Engineer: Which surface of the target does this binder cover? The target is a DUF1311 domain-containing protein from Legionella, and the binder is an antibody Fv with a heavy chain (HC) and a light chain (LC). Residues are numbered sequentially along each chain, not by an antibody scheme.
Target sequence: MINMKLKATLIACLSVLTLSSYANSSENKEVILQQCHDLASTVASLVSSQAKKTCAEKLVIASLHIDTAADWIVEDVHSAAKQELDNAIYSLQYAELNSCNRYIQISHSKLEAQRIKSLL
Starting binder: VH: DVQLQESGPGLVKPSQSLSLTCSVTGYSDDKSFRDNWIRQFPGNKLEWMGYINQFGLTSYNPSLKNRVSITRDTSKNQFFLKLNSVTAEDTARYYCTRKEPPLFYWGQGTLVTVSA VL: DIVMTQSQKFMSTSVGDRVSITCKASQNVYKKLAWYQQKPGQSPKLLIYSASYRYTGVPDRFTGSGSGTDFTLTINNMKSEDLADYFCQQHDDGRFTFGAGTKLELK

Predicted starting complex, target first:
Amino acid sequence: MINMKLKATLIACLSVLTLSSYANSSENKEVILQQCHDLASTVASLVSSQAKKTCAEKLVIASLHIDTAADWIVEDVHSAAKQELDNAIYSLQYAELNSCNRYIQISHSKLEAQRIKSLL
Amino acid sequence: DVQLQESGPGLVKPSQSLSLTCSVTGYSDDKSFRDNWIRQFPGNKLEWMGYINQFGLTSYNPSLKNRVSITRDTSKNQFFLKLNSVTAEDTARYYCTRKEPPLFYWGQGTLVTVSA
Amino acid sequence: DIVMTQSQKFMSTSVGDRVSITCKASQNVYKKLAWYQQKPGQSPKLLIYSASYRYTGVPDRFTGSGSGTDFTLTINNMKSEDLADYFCQQHDDGRFTFGAGTKLELK
């Protein structure tokens, strides 16, 4: 009776620990992917508010690079994902420094891209 | 499974615009994707023309010198190719494709001939 | 523009051979390279993505290798059904560039 309860408790604890470890690892990748998708969507939403063509173009480029970074994260190619985020950061920095509309949101998006890159 | 089907005129006169439709079925609404147009010339050379993503943002082959535009109608799950000012050199088989990483789907392709 | 060069347009081979098809990029594309197979009358089919990962359903006799500028598709124990055109494609920077293709033929 004690031995069966002890085995059930140990199995439940190991299952919880294994599930928590697996869930945290899988959840971390899924969280990073969701953050990339949310960031790409946010940057895309800023395009329509731009009066300058060059601002709109840089934001399009940035959103496309963030979207592509998510693809590389899906494929576990982190070096390629980091390169895509660097390209996005470069385009966002241009927009941040060149009188583009919604520059506060652009600046926050650049910082978010840097933060996501640091998690890889 | 995602399926893609190209449709449009098979014959276009020089200097006019080529317009094609890709209809997409069997997809999941919650996935990131890129919808591409790729063409294959006589002699088998492949050329990527551009894509449109789930946000409606586009990227184009610079060799097409702004002659190309890609748009979509999300309500019908269709995307479109327009190629302006065509010449006989635009005669090719035109494919629509969808990348849903890691998966990549191709249509059957449609032959477009540019001739007077 | 990134140029993808497949230096051999044709390669003669026999069933059972080990075949290596090469592709060179004009600049570093990291591992952002794919290989496609195309048979007459069919659309291109993805074989290898990210330089070395086999696409779903691709036999393990197909292997991809390389990074940077130099890439190889290797077919071990070549089968008659592998007679086809093979294209490399880079997918850097939101753009795709294809090699001109390599056609495998029987000796």

Analyst: It covers a helical face with two characters. One part is greasy: target Ala40, Ala44, Val60 and Leu64, facing HC Phe55 and Leu57. The other is acidic: target Asp67 and Asp71, which form salt bridges with HC Arg34. Target Trp72, Glu75 and Ala80 lie towards the light chain. Everything here, structures and outcomes alike, is a model's prediction, and no experiment has tested it.

Engineer: Round one is a single replacement in CDR-H1, HC serine 32 to tyrosine. The serine hydrogen-bonds to target His37. What happens?

Analyst: The modelled interaction gets weaker, so the starting design remains the running best. The model finds no dependable placement for the variant, so the tyrosine's contacts can't be read. Perhaps a bulky ring is hard to fit where a small hydroxyl sat.

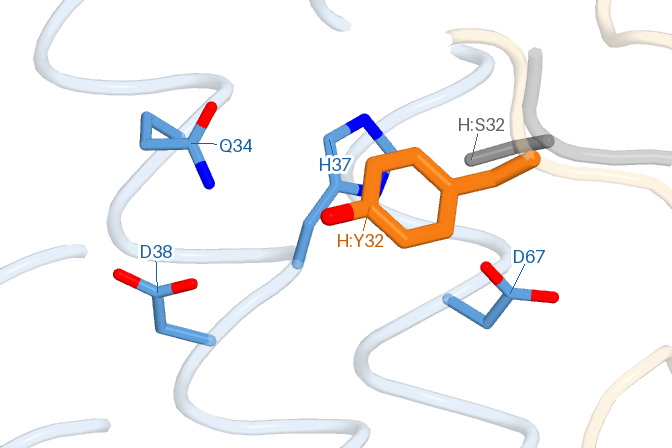
HC serine 32 to tyrosine, with the old side chain in gray, the new one in orange and target residues including His37 and Asp67 in blue; the variant is laid onto the earlier pose. Throughout, dashed lines are the polar contacts of just the one model drawn; a bond that most other predictions lack is treated as absent in the text.

Engineer: Round two starts again from the starting design and combines four: HC serine 32 to histidine, HC arginine 34 to asparagine, HC proline 102 to tyrosine and LC histidine 91 to isoleucine.

Analyst: The modelled interaction comes out about level, and the running best stays. Histidine 32 keeps the hydrogen bond to target His37 and adds packing, and HC Tyr102 packs on target Val74. Against that, Asn34 has no charge to pair with the aspartates, and LC Ile91 mostly loses target Trp72. Gains and losses may offset, but the set can't be separated.

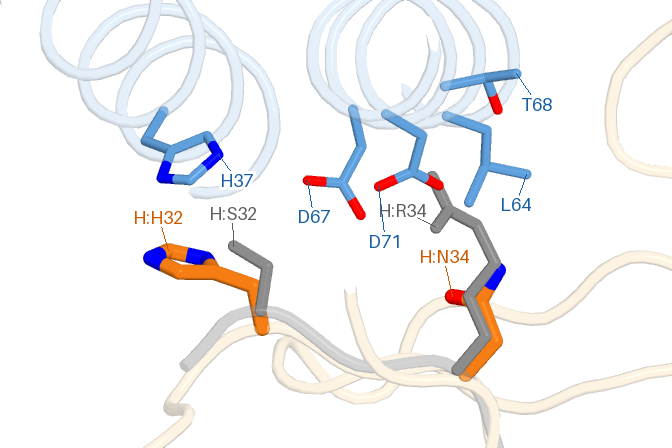
HC serine 32 to histidine and HC arginine 34 to asparagine, near target His37, Asp67, Thr68 and Asp71.

Engineer: Round three is in CDR-H2: HC serine 59 to glycine. The serine only grazes target Leu64.

Analyst: The modelled interaction gets much weaker, and the replacement is dropped. The predicted complex is no longer well defined. Glycine's extra flexibility may contribute, but so slight a contact doesn't explain so large a drop.

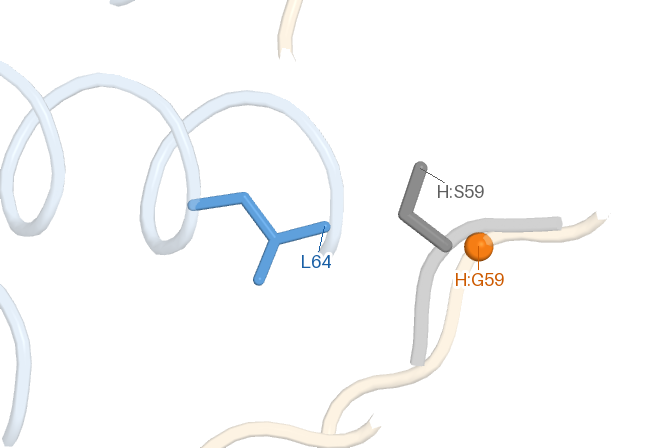
HC serine 59 to glycine beside target Leu64, with the variant laid onto the earlier pose.

Engineer: Round four takes the same serine the other way in size, HC serine 59 to arginine.

Analyst: Again the modelled interaction weakens sharply, and the running best is unchanged. No reliable pose emerges here either. A long charged side chain is probably a poor neighbour for greasy target Leu64.

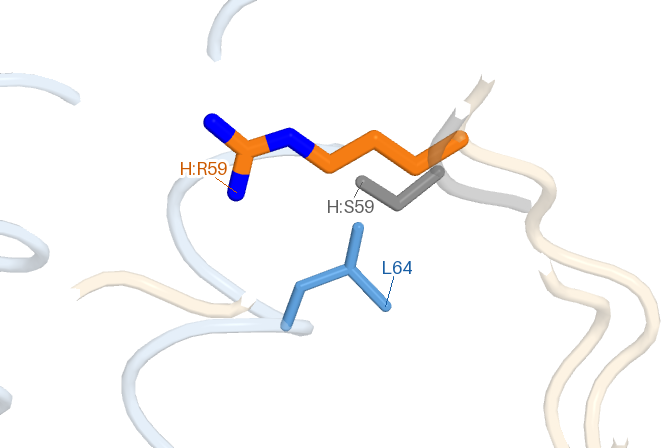
HC serine 59 to arginine beside target Leu64, with the variant laid onto the earlier pose.

Engineer: Round five moves to CDR-H3, HC proline 102 to serine. The proline sits lightly against target Val74 and Glu75.

Analyst: This one makes the modelled interaction stronger, and it becomes the running best. Serine 102 itself still makes only a light contact with Val74. The changes are around it: HC Ser32 gains a hydrogen bond to target Asp67, and HC Pro101 packs on Val74 instead of Asp71, while LC Lys32 gives up its packing on Ala80. The benefit may come from this resettling rather than from serine's own contact.

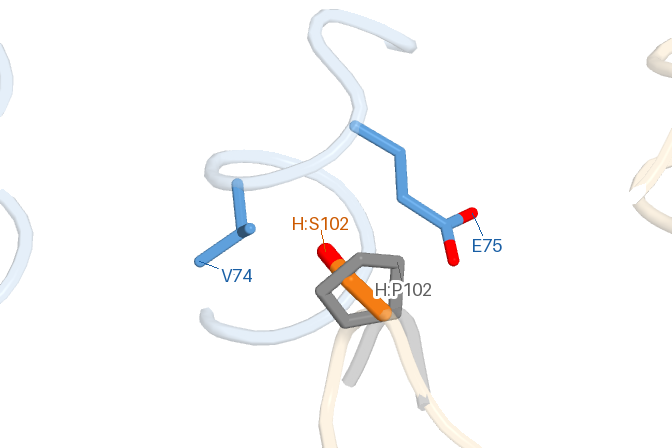
HC proline 102 to serine, near target Val74 and Glu75.

Engineer: Round six, on that new design, is LC aspartate 93 to serine in CDR-L3. The aspartate lies at the edge of target His65.

Analyst: Much weaker, by the model's reckoning, so it isn't carried forward. The binding pose becomes uncertain, and the aspartate's faint contact doesn't account for the size of the loss.

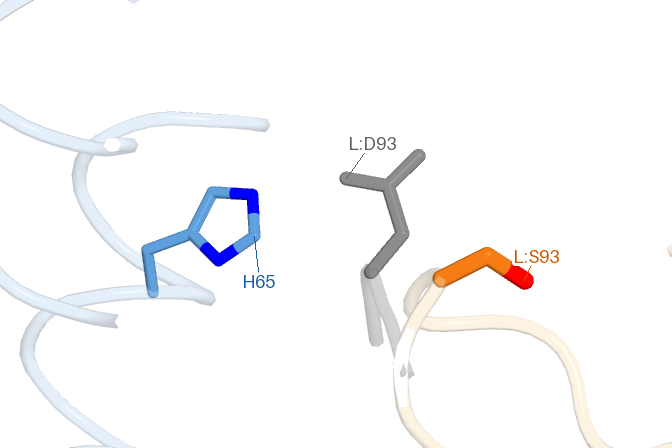
LC aspartate 93 to serine near target His65, with the variant laid onto the earlier pose.

Engineer: Round seven pairs two CDR-H3 replacements: HC lysine 99 to serine and HC proline 101 to glycine. Lysine 99 has no steady contact, and proline 101 packs on target Val74.

Analyst: The modelled interaction barely moves, and the running best stays. Glycine has no side chain to pack on Val74, and LC Tyr30 also loses its hydrogen bond to target Gln83. The contacts don't show what makes up for this.

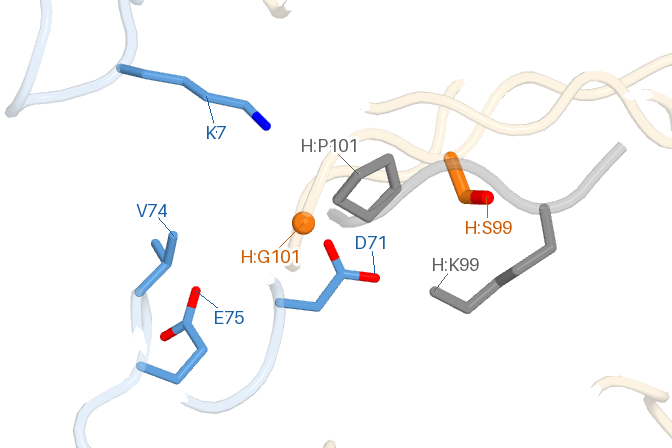
HC lysine 99 to serine and HC proline 101 to glycine, with target Asp71, Val74 and Glu75 among the residues drawn.

Engineer: Round eight joins HC leucine 57 to lysine, in CDR-H2, with LC glycine 94 to glutamine, in CDR-L3. The leucine packs on target Ala44 and Val60; the glycine touches nothing steadily.

Analyst: The modelled interaction gets far weaker, and both are discarded. The model can't settle on a pose. Lysine's charge would suit that greasy pocket badly, though the pair leaves the glutamine's share unknown.

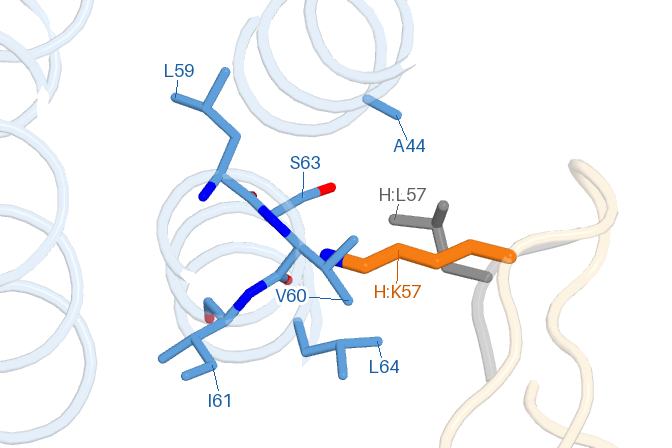
HC leucine 57 to lysine among target residues including Ala44, Val60 and Leu64, with the variant laid onto the earlier pose.

Engineer: Round nine uses two aromatics: HC threonine 58 to phenylalanine and LC aspartate 93 to tyrosine. Both original residues make only light contacts, the threonine with target Val60 and Leu64, the aspartate with His65.

Analyst: Another steep predicted weakening, so the running best is kept. The pose is unreliable, and the replacements can't be judged separately. Extra bulk may be hard to place at one site or both.

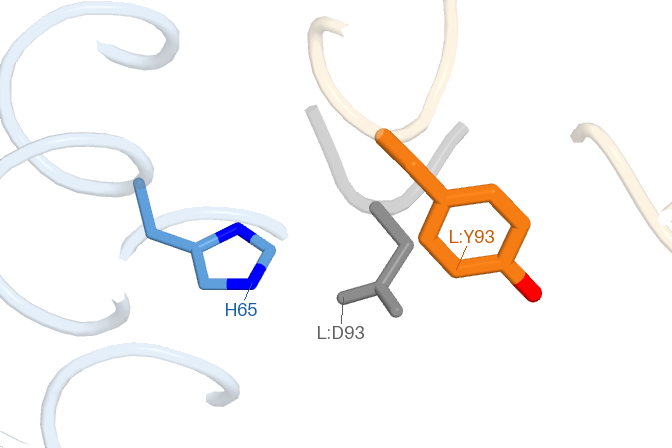
LC aspartate 93 to tyrosine near target His65, with the variant laid onto the earlier pose.

Engineer: Round ten is LC lysine 31 to serine, in CDR-L1, where the lysine has no steady contact.

Analyst: Essentially no change in the modelled interaction, and the running best stays. Serine only brushes target Trp72, which fits a position that carries little of the interface.

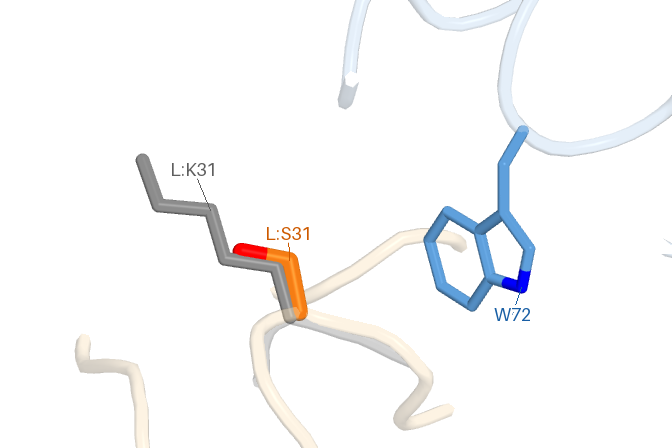
LC lysine 31 to serine near target Trp72, with the old binder laid onto the new pose.

Engineer: Round eleven has four: HC serine 32 to tyrosine, HC arginine 34 to lysine, HC glutamine 54 to serine and LC aspartate 93 to serine.

Analyst: Together they make the modelled interaction weaker, so none is kept. Tyrosine 32 now packs on target His37 but gives up serine's hydrogen bond to Asp67. Lysine 34 pairs only with Asp71, where arginine also reached Asp67 and Thr68. Serine 54 loses glutamine's hydrogen bond to Asp67, though LC Ser93 gains contacts with Thr68 and Glu84. Reduced polar contact at Asp67 is a plausible cause, but no single replacement can be blamed.

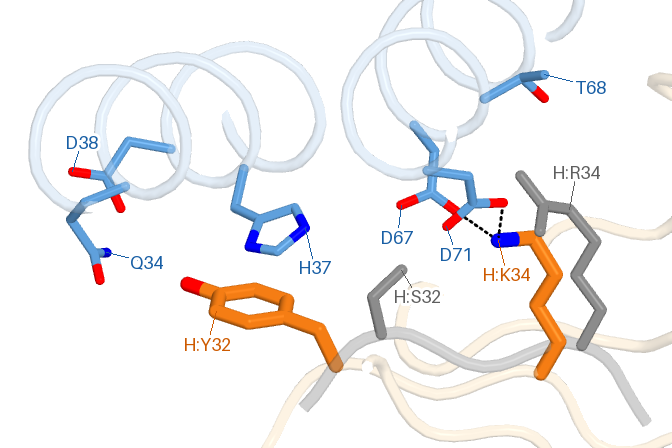
HC serine 32 to tyrosine and HC arginine 34 to lysine, near target His37, Asp67, Thr68 and Asp71.

Engineer: Round twelve combines HC proline 101 to leucine with LC tyrosine 30 to phenylalanine. The proline packs on target Val74; the tyrosine packs on and hydrogen-bonds to Gln83.

Analyst: The modelled interaction weakens severely, and the running best stands. There is no trustworthy pose to inspect. Phenylalanine lacks the hydroxyl for that hydrogen bond, but this alone needn't explain the drop, and the leucine's part is unknown.

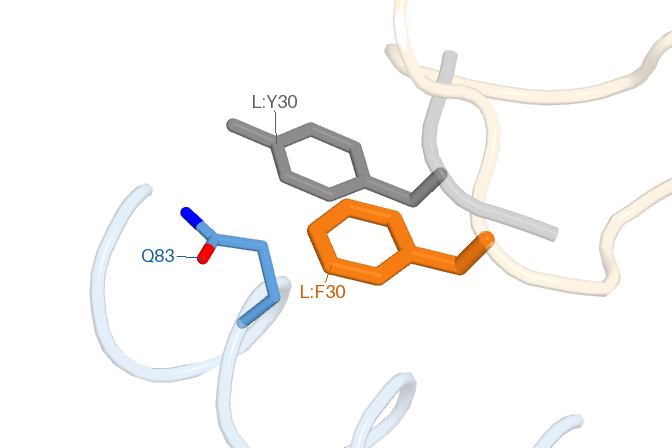
LC tyrosine 30 to phenylalanine near target Gln83.

Engineer: Round thirteen has four more: HC serine 32 to tyrosine, HC phenylalanine 55 to leucine, HC serine 59 to leucine and LC aspartate 92 to leucine. That aspartate sits close to target Glu84, another negative charge.

Analyst: The modelled interaction gets stronger, and all four carry forward. The binder shifts on the target. Tyrosine 32 packs on His37, Leu55 keeps phenylalanine's packing on Ala40, Ser41 and Ala44, Leu59 packs on Leu64, and LC Leu92 packs on Trp72. HC Arg34 loses its hydrogen bond to Thr68, and HC Pro101 its packing on Val74. More greasy contact and one less charge clash probably help, but the credit belongs to the set.

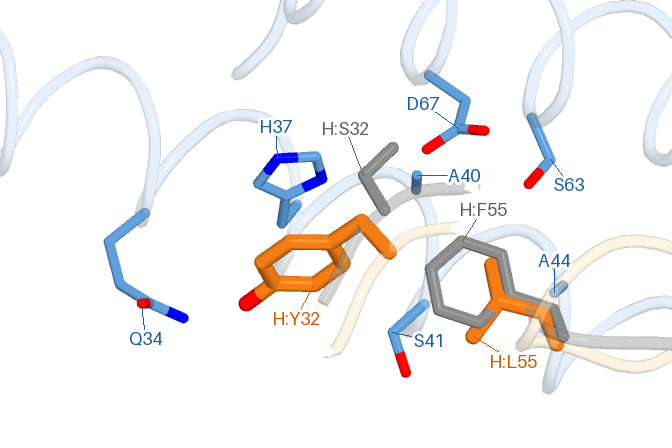
HC serine 32 to tyrosine and HC phenylalanine 55 to leucine, near target His37, Ala40, Ser41 and Ala44.

Engineer: Round fourteen returns to LC aspartate 93 to serine, now on the shifted design, where the aspartate lightly touches target Thr68 and Glu84.

Analyst: The modelled interaction is far weaker, and the aspartate stays. Serine makes no steady contact, but the aspartate's contacts were slight too, so they don't explain the scale of the loss.

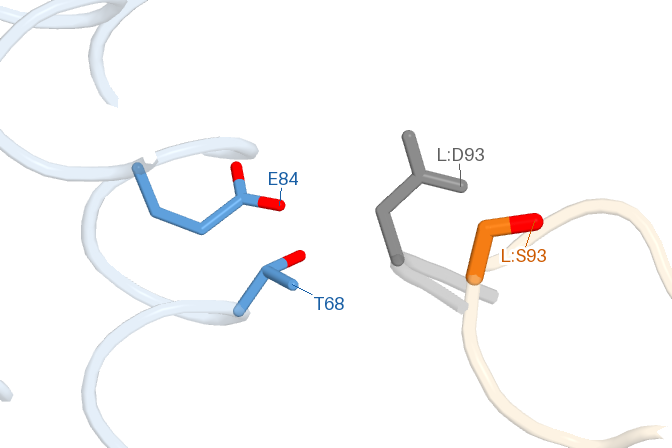
LC aspartate 93 to serine near target Thr68 and Glu84.

Engineer: Round fifteen pairs HC arginine 34 to lysine with LC lysine 32 to tyrosine. The arginine bridges target Asp67 and Asp71; the light-chain lysine packs on Trp72.

Analyst: Stronger again in the model, and both become part of the running best. HC Lys34 keeps both salt bridges and adds a hydrogen bond to Thr68. LC Tyr32 packs on Trp72 and Ala80 and hydrogen-bonds to Ala80's backbone. Elsewhere, HC Asn53 bonds to Asp67 and HC Ser102 to Glu75, while LC Tyr30 and Leu92 lose their packing on Trp72. An aromatic ring plausibly suits Trp72, but the two replacements aren't isolated.

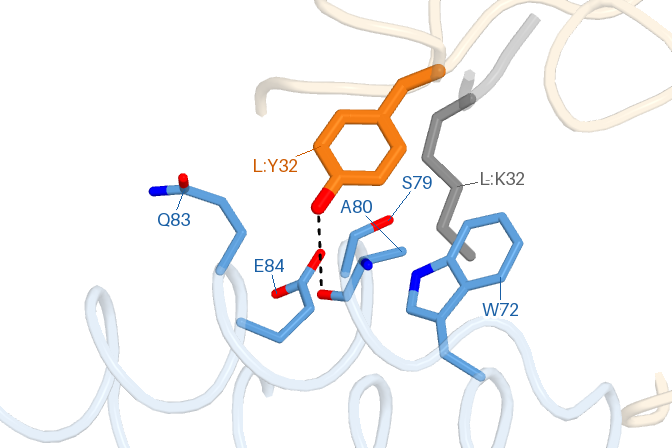
LC lysine 32 to tyrosine near target Trp72 and Ala80, with the old binder laid onto the new pose.

Engineer: Round sixteen makes four heavy-chain replacements: lysine 34 to threonine, glutamine 54 to asparagine, leucine 59 to glutamine and serine 102 to arginine.

Analyst: The modelled interaction becomes much weaker, and none is kept. No firm pose survives. Threonine can't supply lysine's positive charge to Asp67 and Asp71, a likely factor, though the others may matter as much.

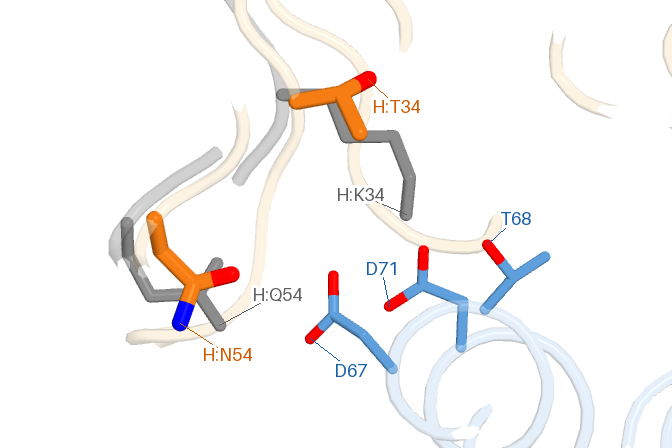
HC lysine 34 to threonine and HC glutamine 54 to asparagine, near target Asp67, Thr68 and Asp71, with the variant laid onto the earlier pose.

Engineer: So which design finishes as the best, and what does this target want?

Analyst: The round fifteen design does, with a modelled interaction far stronger than the starting one.
Final binder: VH: DVQLQESGPGLVKPSQSLSLTCSVTGYSDDKYFKDNWIRQFPGNKLEWMGYINQLGLTLYNPSLKNRVSITRDTSKNQFFLKLNSVTAEDTARYYCTRKEPSLFYWGQGTLVTVSA VL: DIVMTQSQKFMSTSVGDRVSITCKASQNVYKYLAWYQQKPGQSPKLLIYSASYRYTGVPDRFTGSGSGTDFTLTINNMKSEDLADYFCQQHLDGRFTFGAGTKLELK

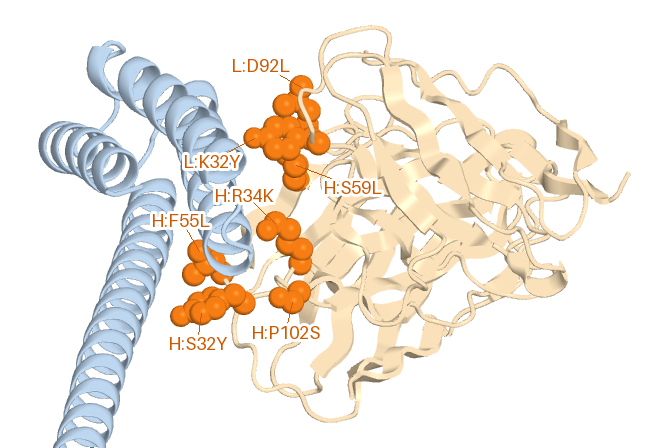
The whole final complex, with the target in pale blue, the binder in pale orange and the side chains that differ from the start as orange spheres.

Engineer: Which positions carry that interface, and what should a designer avoid?

Analyst: The predictions favor a positive charge at HC 34, facing target Asp67 and Asp71. Lysine and arginine both appear in running bests, and lysine's result depends on its companions. HC Gln54 adds a hydrogen bond to Asp67 and is best left alone, though it was only ever replaced in groups. Around target Ala44, Val60 and Leu64, greasy side chains suit HC 55, 57 and 59. At 59, glycine and arginine each fail alone in the model, while leucine succeeds within a set. HC 32 depends on context: tyrosine does poorly alone but is carried forward in round thirteen's company. At HC 102, serine is favored over proline. On the light chain, an aromatic at 32 looks suited to Trp72 and Ala80, and Asp93 is worth keeping even though its contacts don't say why. Avoid putting charge against the greasy patch, or removing it opposite the aspartates.